Researcher: The target is a BspA family leucine-rich repeat surface protein from Bacteria, and the binder is a nanobody.

Target sequence: MKHKPTNVFELKELVRNEKINLGDIDTSNVGSFGLLFQNSTRKDFSGIETWGTSNVTYMVGTFSGAKHFNQDISSWDVSNVFEMSNMFLDADSFNQVVKWLGCS

Starting nanobody sequence: QVQLQESGGGLVQAGGSLRLSCTASGRTSSIKVMGWFRQAPGKEREFVATVWWKVGVTDYADSVKGRFTISRDNAKNTVYLQMNSLKPEDTAVYYCAALAFDGSDSSELEDYWGQGTQVTVSS

A model of the two together, with the target as the first chain:
């Protein structure tokens, strides 16, 4: 069953629950990912690549301090995001080439 | 810790307007986003609006877009909800909410909730 949060408060509660697979979350109605995984201890980020992001406008610090994050999110549509500073600050495991960071 | 106190609820006729306020106290410098939720009798709590504290980015539920406006006054640690063109369906307890650090900049954000203020829209 998919979860369908409509705001960053609900989305943050869902992602903190490690029993919920991130691919079961429909993010198409969420407008902000600010600080969503800030300092998160989650180890399994599988499914996050499927998230609908076209309505997201704000991504500051989304993975800041997420020590285990290393998922390829190049598929994300960030065309409406106007601020994404520090998305990967202190994300010590992150080692992906993300095409939309300065390439599109 | 952050404490939130709502005010401004009351009884209003359909088509009318009401402005809610929510003042934060305690560790207010740790607040990153504030918002409003509402819960009608027998229904689940429903998102209304949020505003990111520093940058002012807002989000609204589809059911209130064009009628409600969220704003903030950083100097007063206060968020407002201006509710126009009110409908009986807007009747609910309105809760102020915040995401803030719990006392350490290195910790994850925690949610804080006010006690709620009743809004009743009569037909």
């Amino acid at each position: 069953m998919k979860h369908k949060p409509t705001n960053v408060f609900e989305l943050k509660e869902l992602v903190r629950n490690e029993k919920i697979n991130l691919g079961d979350i429909d993010t198409s109605n969420v407008g902000s990912f600010g600080l969503l995984f800030q300092n998160s201890t989650r180890k399994d980020f599988s499914g996050i690549e499927t998230w609908g992001t076209s309505n997201v406008t704000y991504m500051v610090g989304t993975f800041s301090g997420a020590k285990h994050f290393n998922q390829d999110i190049s598929s994300w549509d960030v065309s409406n995001v106007f601020e994404m500073s520090n998305m990967f600050l202190d994300a010590d495991s992150f080692n992906q080439v993300v095409k939309w960071l300065g390439c599109s | 810790q952050v404490q939130l106190q709502e005010s401004g609820g009351g009884l209003v006729q359909a088509g009318g307007s009401l402005r809610l306020s929510c003042t934060a106290s305690g560790r207010t410098s740790s607040i990153k986003v504030m918002g409003w939720f509402r819960q009608a009798p027998g229904k689940e709590r429903e998102f209304v609006a949020t505003v990111w504290w520093k940058v002012g980015v807002t989000d609204y539920a589809d059911s209130v877009k064009g009628r409600f406006t969220i704003s903030r006054d950083n100097a007063k640690n206060t968020v407002y909800l201006q509710m126009n063109s009110l409908k009986p369906e807007d009747t609910a307890v309105y809760y102020c909410a915040a995401l803030a650090f719990d006392g350490s900049d290195s910790s994850e954000l925690e949610d804080y909730w006010g006690q709620g203020t009743q809004v009743t829209v009569s037909s």

Nothing here has been tested at the bench: the structures and every effect on binding are a model's predictions. Round one changes a CDR3 residue, L109F. How does it compare with the starting design, our first reference?

Modeller: It ranks far lower, so the starting design remains the reference. There, the binder's Leu109 rests against the target's Lys12 and Leu35, while its backbone hydrogen-bonds to the target's Arg16. With Phe109 the model finds no placement it trusts, so there are no new contacts to read. A plausible reading is that the larger aromatic ring does not suit the space leucine fills.

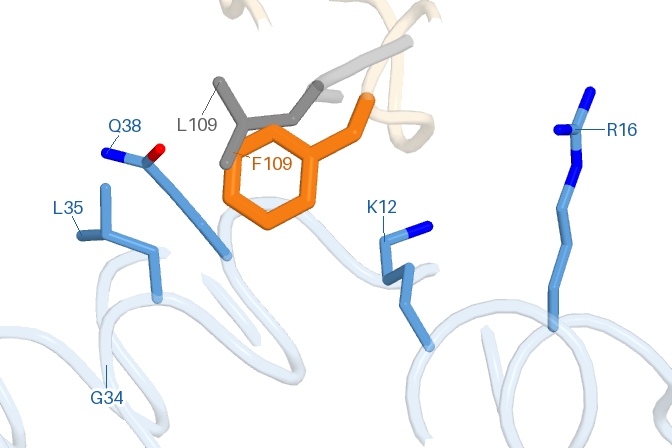
L109F in close-up, old side chain gray and new one orange, with the target's Lys12, Arg16, Gly34, Leu35 and Gln38 in blue. The close-ups each come from a single predicted structure, whose polar contacts are dashed; the text counts only contacts that most of the models share.

Researcher: The next round pairs two CDR2 mutations, W52L and V55T. What happens?

Modeller: The pair underperforms in silico by a wide margin, and the reference stays put. Trp52 covers the target's Val8, Ser32, Gly34 and Tyr58 and hydrogen-bonds to Ser32; Val55 also lies against Tyr58. The variant has no reliable predicted pose. Leucine cannot make a side-chain hydrogen bond, which may contribute, but the round cannot divide the blame between the two mutations.

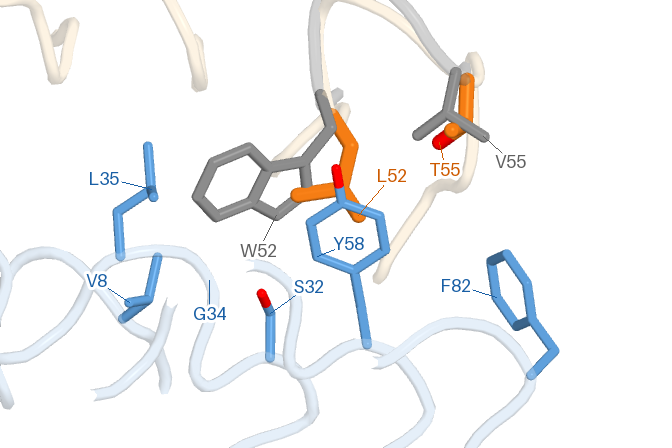
W52L and V55T in close-up, with the target's Val8, Ser32, Gly34, Leu35, Tyr58 and Phe82.

Researcher: Now position 52 receives a different aromatic residue, W52Y, alongside S106N in CDR3. Is the reference still ahead?

Modeller: No, the double mutant ranks higher and becomes the new reference. Tyr52 keeps the hydrogen bond to the target's Ser32 and the contacts with Ser32, Gly34 and Tyr58. It gives up Val8 but adds a hydrogen bond to the backbone of Gly34.

In CDR3, Ser106 used its backbone to hydrogen-bond the target's Asn39. Asn106 only grazes that residue, and the backbone of neighboring Ser107 takes over the bond. The binder's Glu108 also gains a salt bridge with Lys12 and a contact with Ser40. Tyrosine's mix of aromatic surface and polar hydroxyl probably suits this patch, though the gain belongs to the pair.

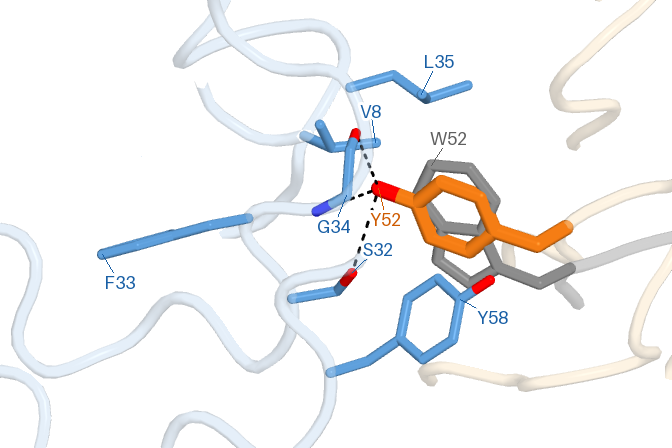
W52Y in close-up, with the target's Val8, Ser32, Phe33, Gly34, Leu35 and Tyr58.

Researcher: Starting from that new reference, what do L99I and E110Q do together in CDR3?

Modeller: Their combined predicted effect is negative, so they are not carried forward. Leu99 sits on the target's Phe9; Ile99 stays there and also reaches Lys12. Glu110 forms a salt bridge with Arg16, which Gln110 replaces with a hydrogen bond. Nearby, Asp111 gains a salt bridge with Lys12 as Glu108 loses its own. Swapping a charged partner of Arg16 for a neutral one may weaken the attraction, but neither mutation is tested alone.

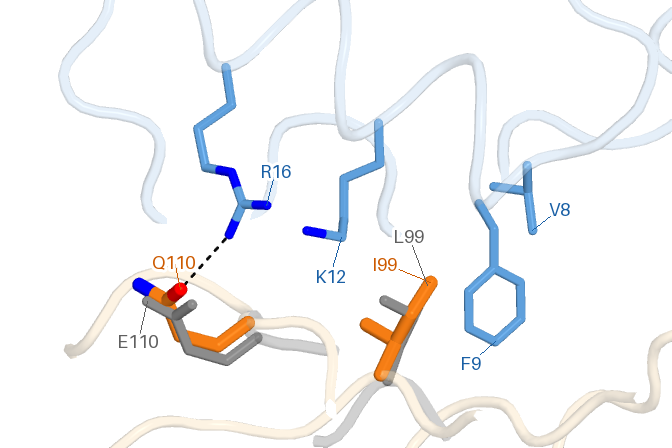
L99I and E110Q in close-up, with the target's Val8, Phe9, Lys12 and Arg16.

Researcher: Next come Y52H in CDR2 and F101M in CDR3. Where does this pair land?

Modeller: Far below the reference, which is kept. Tyr52 supplies the two hydrogen bonds, to Ser32 and to the backbone of Gly34, plus packing on Ser32, Gly34 and Tyr58. Phe101 lies against the target's Gln38. No confident placement emerges for the variant, so its contacts cannot explain the drop. Histidine is smaller than tyrosine and lacks its hydroxyl, a possible handicap, but F101M may matter too.

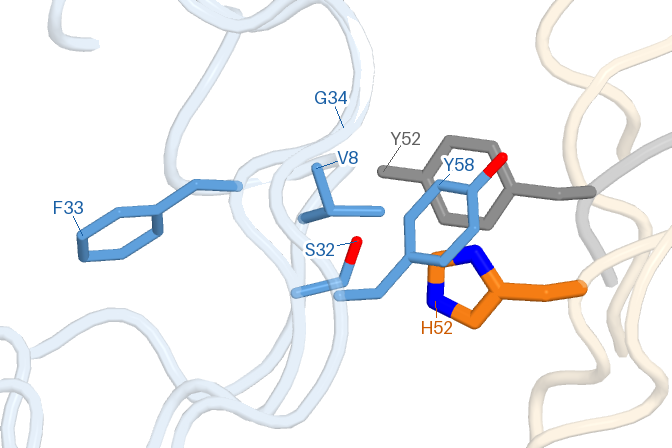
Y52H in close-up, with the target's Val8, Ser32, Phe33, Gly34 and Tyr58.

Researcher: Position 109 comes up again, this time with L109I, a side chain of the same size. Does that work?

Modeller: By the score it is much inferior, and the reference is unchanged. In the current reference Leu109 contacts the target's Leu35; Ile109 contacts both Leu35 and Lys12. The listed contacts therefore do not account for the loss. Since isoleucine matches leucine in size but branches differently, this position may be sensitive to side-chain shape as well as bulk.

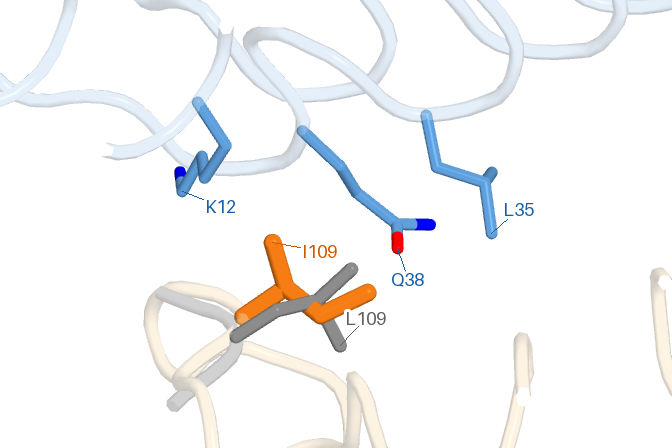
L109I in close-up, with the target's Lys12, Leu35 and Gln38.

Researcher: What if both positions 52 and 99 become charged, through Y52E and L99R?

Modeller: The predicted effect is strongly negative, and both mutations are dropped. The reference has Tyr52 bonding and packing around Ser32 and Gly34, and nonpolar Leu99 against the target's Phe9. The variant yields no dependable pose. Placing a charge beside a nonpolar phenylalanine is usually unfavorable, so L99R is a reasonable suspect, but Y52E also removes an aromatic ring and the two cannot be separated.

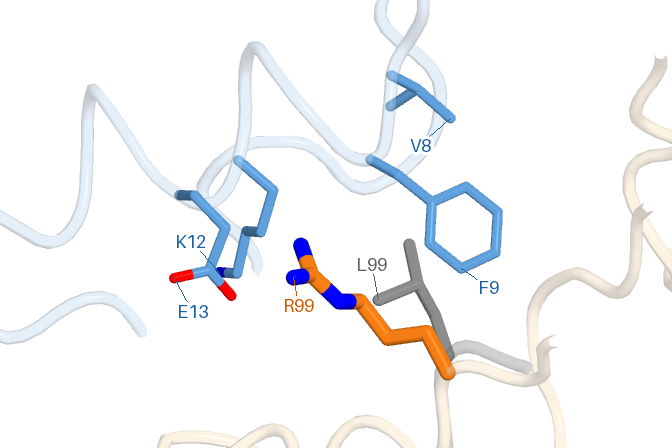
L99R in close-up, the variant laid onto the earlier design's pose, with the target's Val8, Phe9, Lys12 and Glu13.

Researcher: Then a single mutation at 52: Y52F, which removes only the hydroxyl. How much does that matter?

Modeller: A great deal: the variant ranks far lower, and Tyr52 stays in the reference. Phe52 still packs on the target's Ser32, Gly34 and Tyr58, but both hydrogen bonds, to Ser32 and to the backbone of Gly34, vanish. Because nothing else changes in the sequence, this round isolates the hydroxyl. The likely lesson is that aromatic packing alone is not enough here.

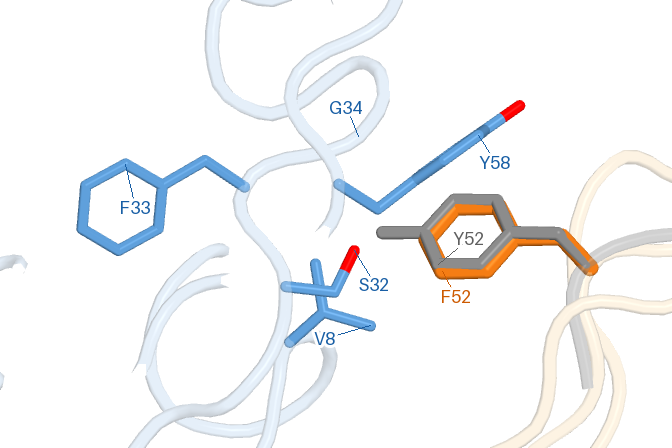
Y52F in close-up, with the target's Val8, Ser32, Phe33, Gly34 and Tyr58.

Researcher: And N106L in CDR3, which trades a polar side chain for a greasy one?

Modeller: It scores level with the reference, so there is no reason to adopt it. Asn106 makes only a faint contact with the target's Asn39, and Leu106 does the same. A side chain that touches so little probably has little influence on predicted binding.

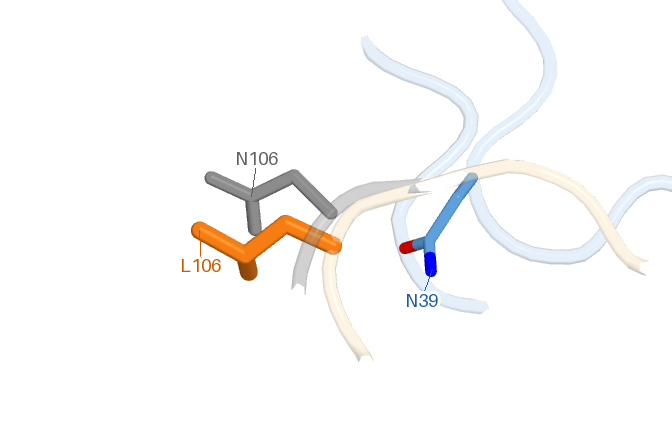
N106L in close-up, with the target's Asn39.

Researcher: Y52H returns, now with D105E in CDR3. Does the new partner change the picture?

Modeller: The pair still underperforms in silico, and heavily, so the reference holds. This time there is a pose to read. His52 keeps the hydrogen bond to Ser32 and the contacts with Ser32 and Tyr58, but loses both its packing on Gly34 and the bond to that residue's backbone.

Elsewhere, Glu105 gains a backbone hydrogen bond to the target's Asn39, where Asp105 made only slight contact, and Leu109 reaches Lys12. Glu108 loses a hydrogen bond to the backbone of Thr41. The lost Gly34 contacts may well be costly, though D105E shares the result.

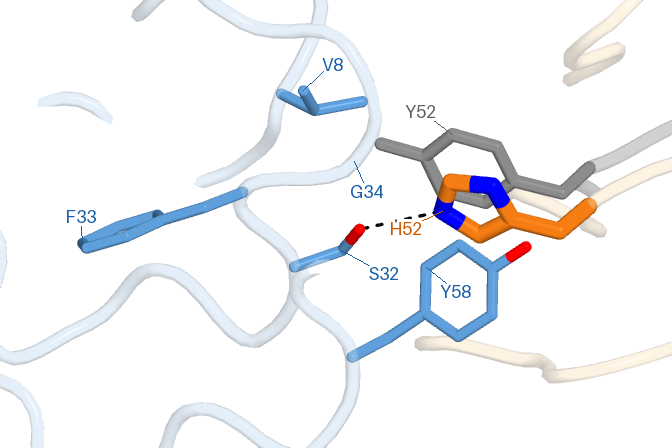
Y52H in close-up, with the target's Val8, Ser32, Phe33, Gly34 and Tyr58.

Researcher: What about D59M, at the far end of CDR2?

Modeller: This one is superior by the score and joins the reference, alongside W52Y and S106N. Asp59 only skims the target's Thr6 and Gly31. Met59 settles against Gly31 and Ser32. A longer, nonpolar side chain can cover more surface than a short acid that has no charged partner here, which probably explains the gain.

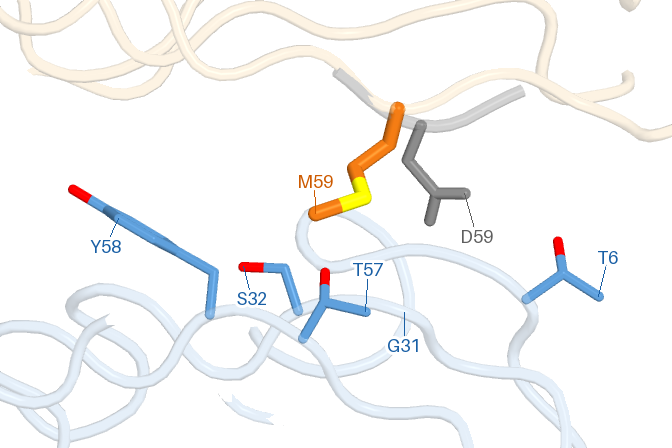
D59M in close-up, with the target's Thr6, Gly31, Ser32, Thr57 and Tyr58.

Researcher: With Met59 in place, V57I adds one carbon nearby in CDR2. Is it an improvement?

Modeller: No, it ranks lower, and Val57 is retained. Valine and isoleucine both contact the target's Tyr58 and Phe82, and the variant even gains a hydrogen bond from the backbone of Asn106 to Asn39. The contacts offer no explanation. Perhaps the extra bulk fits less comfortably, but that is a guess.

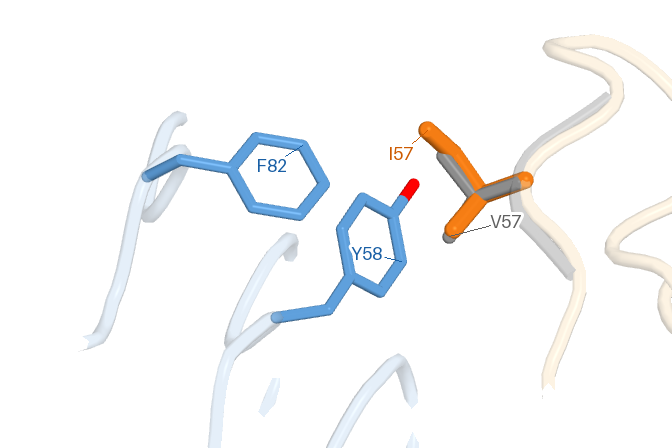
V57I in close-up, with the target's Tyr58 and Phe82.

Researcher: The next round moves the acid along CDR3: S107E with E108S. What is the result?

Modeller: Much inferior by the score, so neither mutation is kept. In the reference, Glu108 forms a salt bridge with Lys12, hydrogen-bonds to Ser40 and packs on both. Ser108 retains only a slight contact with Arg16. The backbone hydrogen bonds from Ser107 and Asp105 to the target's Asn39 disappear as well, and Glu107 does little in return. Losing the negative charge opposite Lys12 is a likely part of the problem, though the mutations act together.

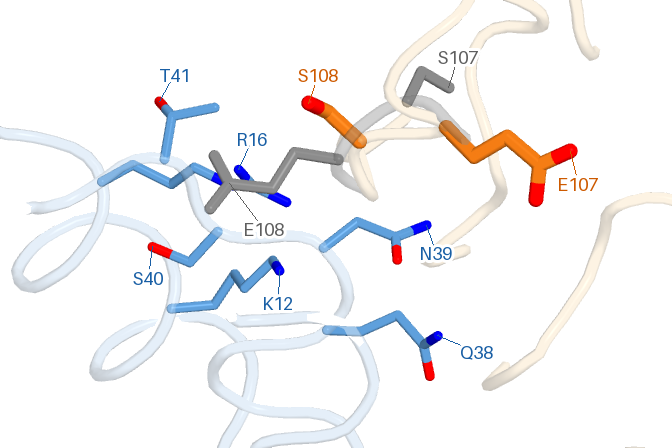
S107E and E108S in close-up, with the target's Lys12, Arg16, Gln38, Asn39, Ser40 and Thr41.

Researcher: Suppose the charge at 108 stays but the side chain shortens: E108D, combined with V57I.

Modeller: The combination ranks far lower, and the reference is unchanged. Asp108 preserves the salt bridge with Lys12 but loses the packing on Lys12 and Ser40 and the hydrogen bond to Ser40. Backbone bonds from Asp105 and Ser107 to Asn39 go too, as does Leu109's contact with Leu35, while Asp111 gains a salt bridge with Arg16. Ile57 keeps valine's contacts. V57I alone costs less than this pair, which suggests that E108D adds harm, perhaps because aspartate is shorter.

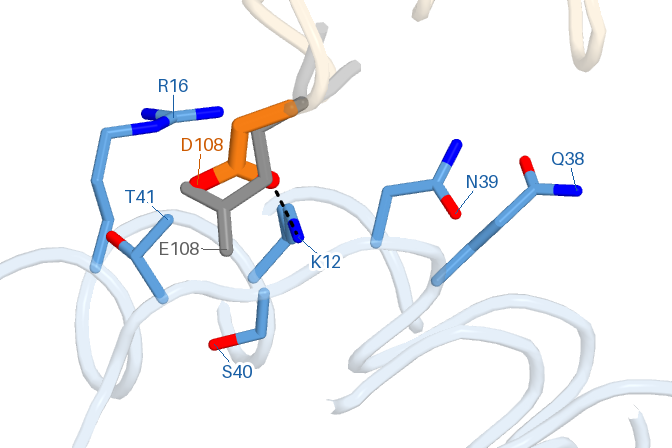
E108D in close-up, with the target's Lys12, Arg16, Gln38, Asn39, Ser40 and Thr41.

Researcher: Further along CDR3, E110D and D111S come together. How do they fare?

Modeller: They outperform the reference in silico and are both carried forward. Glu110 has a salt bridge with the target's Arg16; Asp110 merely packs on it, but the binder's Asp102 now supplies a salt bridge to the same arginine. Position 111 grazes Phe9 before and after. The backbone of Asn106 gains a hydrogen bond to Asn39, while Leu109 gives up Leu35. Arg16 still has an acidic partner, which may be why shortening Glu110 is tolerated. Which mutation brings the gain remains open.

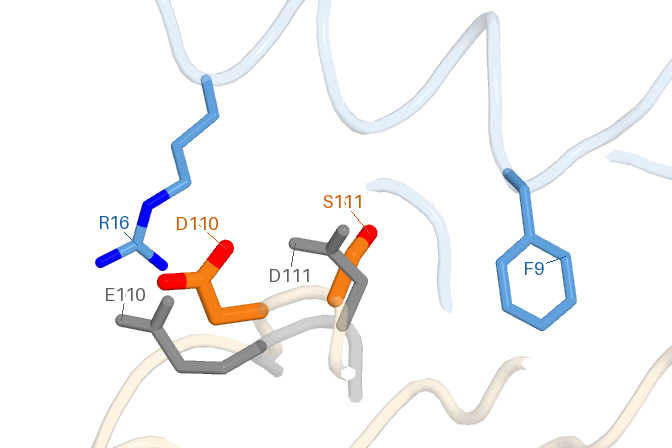
E110D and D111S in close-up, with the target's Phe9 and Arg16.

Researcher: From this updated reference, what do Y52L and D102G do?

Modeller: Together they have a strongly negative predicted effect, and the reference stands. Tyr52 now touches Leu35 as well as Ser32, Gly34 and Tyr58, and keeps its two hydrogen bonds; Asp102 holds the salt bridge with Arg16. The variant has no trustworthy pose. Leucine cannot replace tyrosine's hydrogen bonds and glycine has no charge to offer Arg16, so either change could hurt.

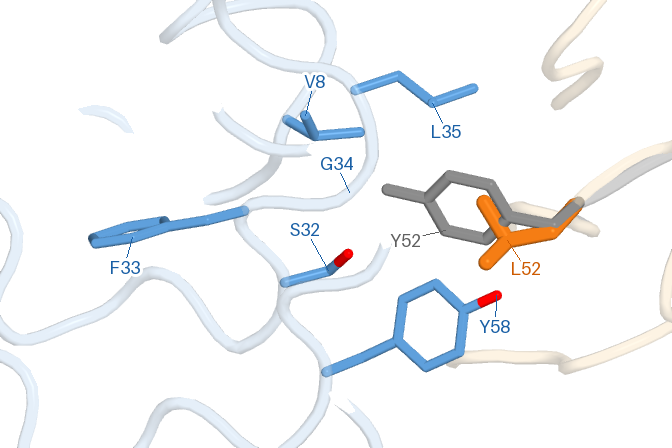
Y52L in close-up, with the target's Val8, Ser32, Phe33, Gly34, Leu35 and Tyr58.

Researcher: And Y52F with D110Y?

Modeller: That pair also ranks far below the reference and is rejected. Phe52 packs on Ser32, Gly34 and Tyr58 but loses Leu35 and both hydrogen bonds. Tyr110 still lies on Arg16, yet Asp102's salt bridge to that arginine is gone, along with the backbone bond from Asn106 to Asn39. Leu109 regains Leu35. The missing hydroxyl at 52 is probably a major factor, since Y52F alone does similar damage in the earlier background; D110Y's share is unclear.

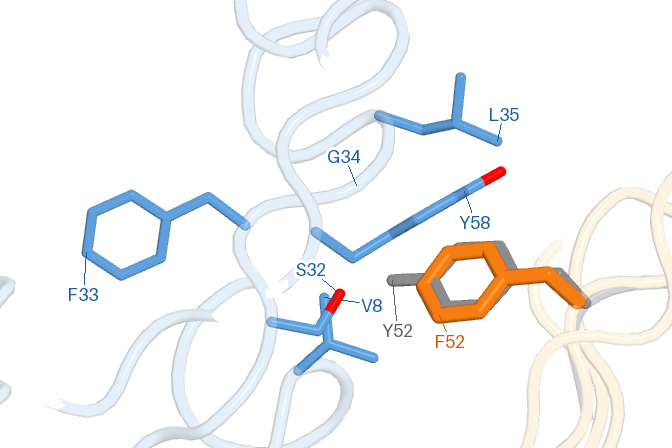
Y52F in close-up, with the target's Val8, Ser32, Phe33, Gly34, Leu35 and Tyr58.

Researcher: So which design ends up on top?

Modeller: The reference carrying W52Y, S106N, D59M, E110D and D111S. It ranks far higher than the starting design, and its interface is predicted with confidence.

Final nanobody sequence: QVQLQESGGGLVQAGGSLRLSCTASGRTSSIKVMGWFRQAPGKEREFVATVYWKVGVTMYADSVKGRFTISRDNAKNTVYLQMNSLKPEDTAVYYCAALAFDGSDNSELDSYWGQGTQVTVSS

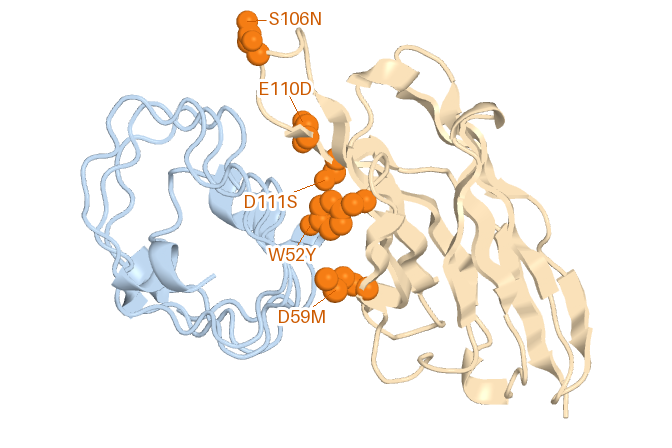
The whole final complex, target pale blue and nanobody pale orange, with the side chains that differ from the start as orange spheres.

Researcher: What does this target want from a binder, then?

Modeller: The predictions favor tyrosine at 52 above all. It needs an aromatic ring and a hydroxyl together, reaching Ser32 and Gly34; Phe fails on its own, and Leu, His and Glu fail in every pair tried. Next to it, a nonpolar Met59 is favored over Asp, and Val57 over Ile.

In CDR3, the model favors Leu109 over both Phe and Ile. Glu108 appears to need both its charge and its length, for Lys12 and Ser40, although both replacements are tested only in pairs. Acidic residues at 102 and 110 suit Arg16, again with evidence from combinations alone.

Around the target's Phe9, the binder presents a largely nonpolar surface: Val33, Phe37, Thr50, Ala97 and Leu99. Only Leu99 is varied, and only in pairs, but a charge there looks risky. Position 106 seems permissive, as Asn and Leu score alike.

What the predictions advise against is stripping the hydroxyl from 52, reshaping 109, or removing the acids that face Lys12 and Arg16.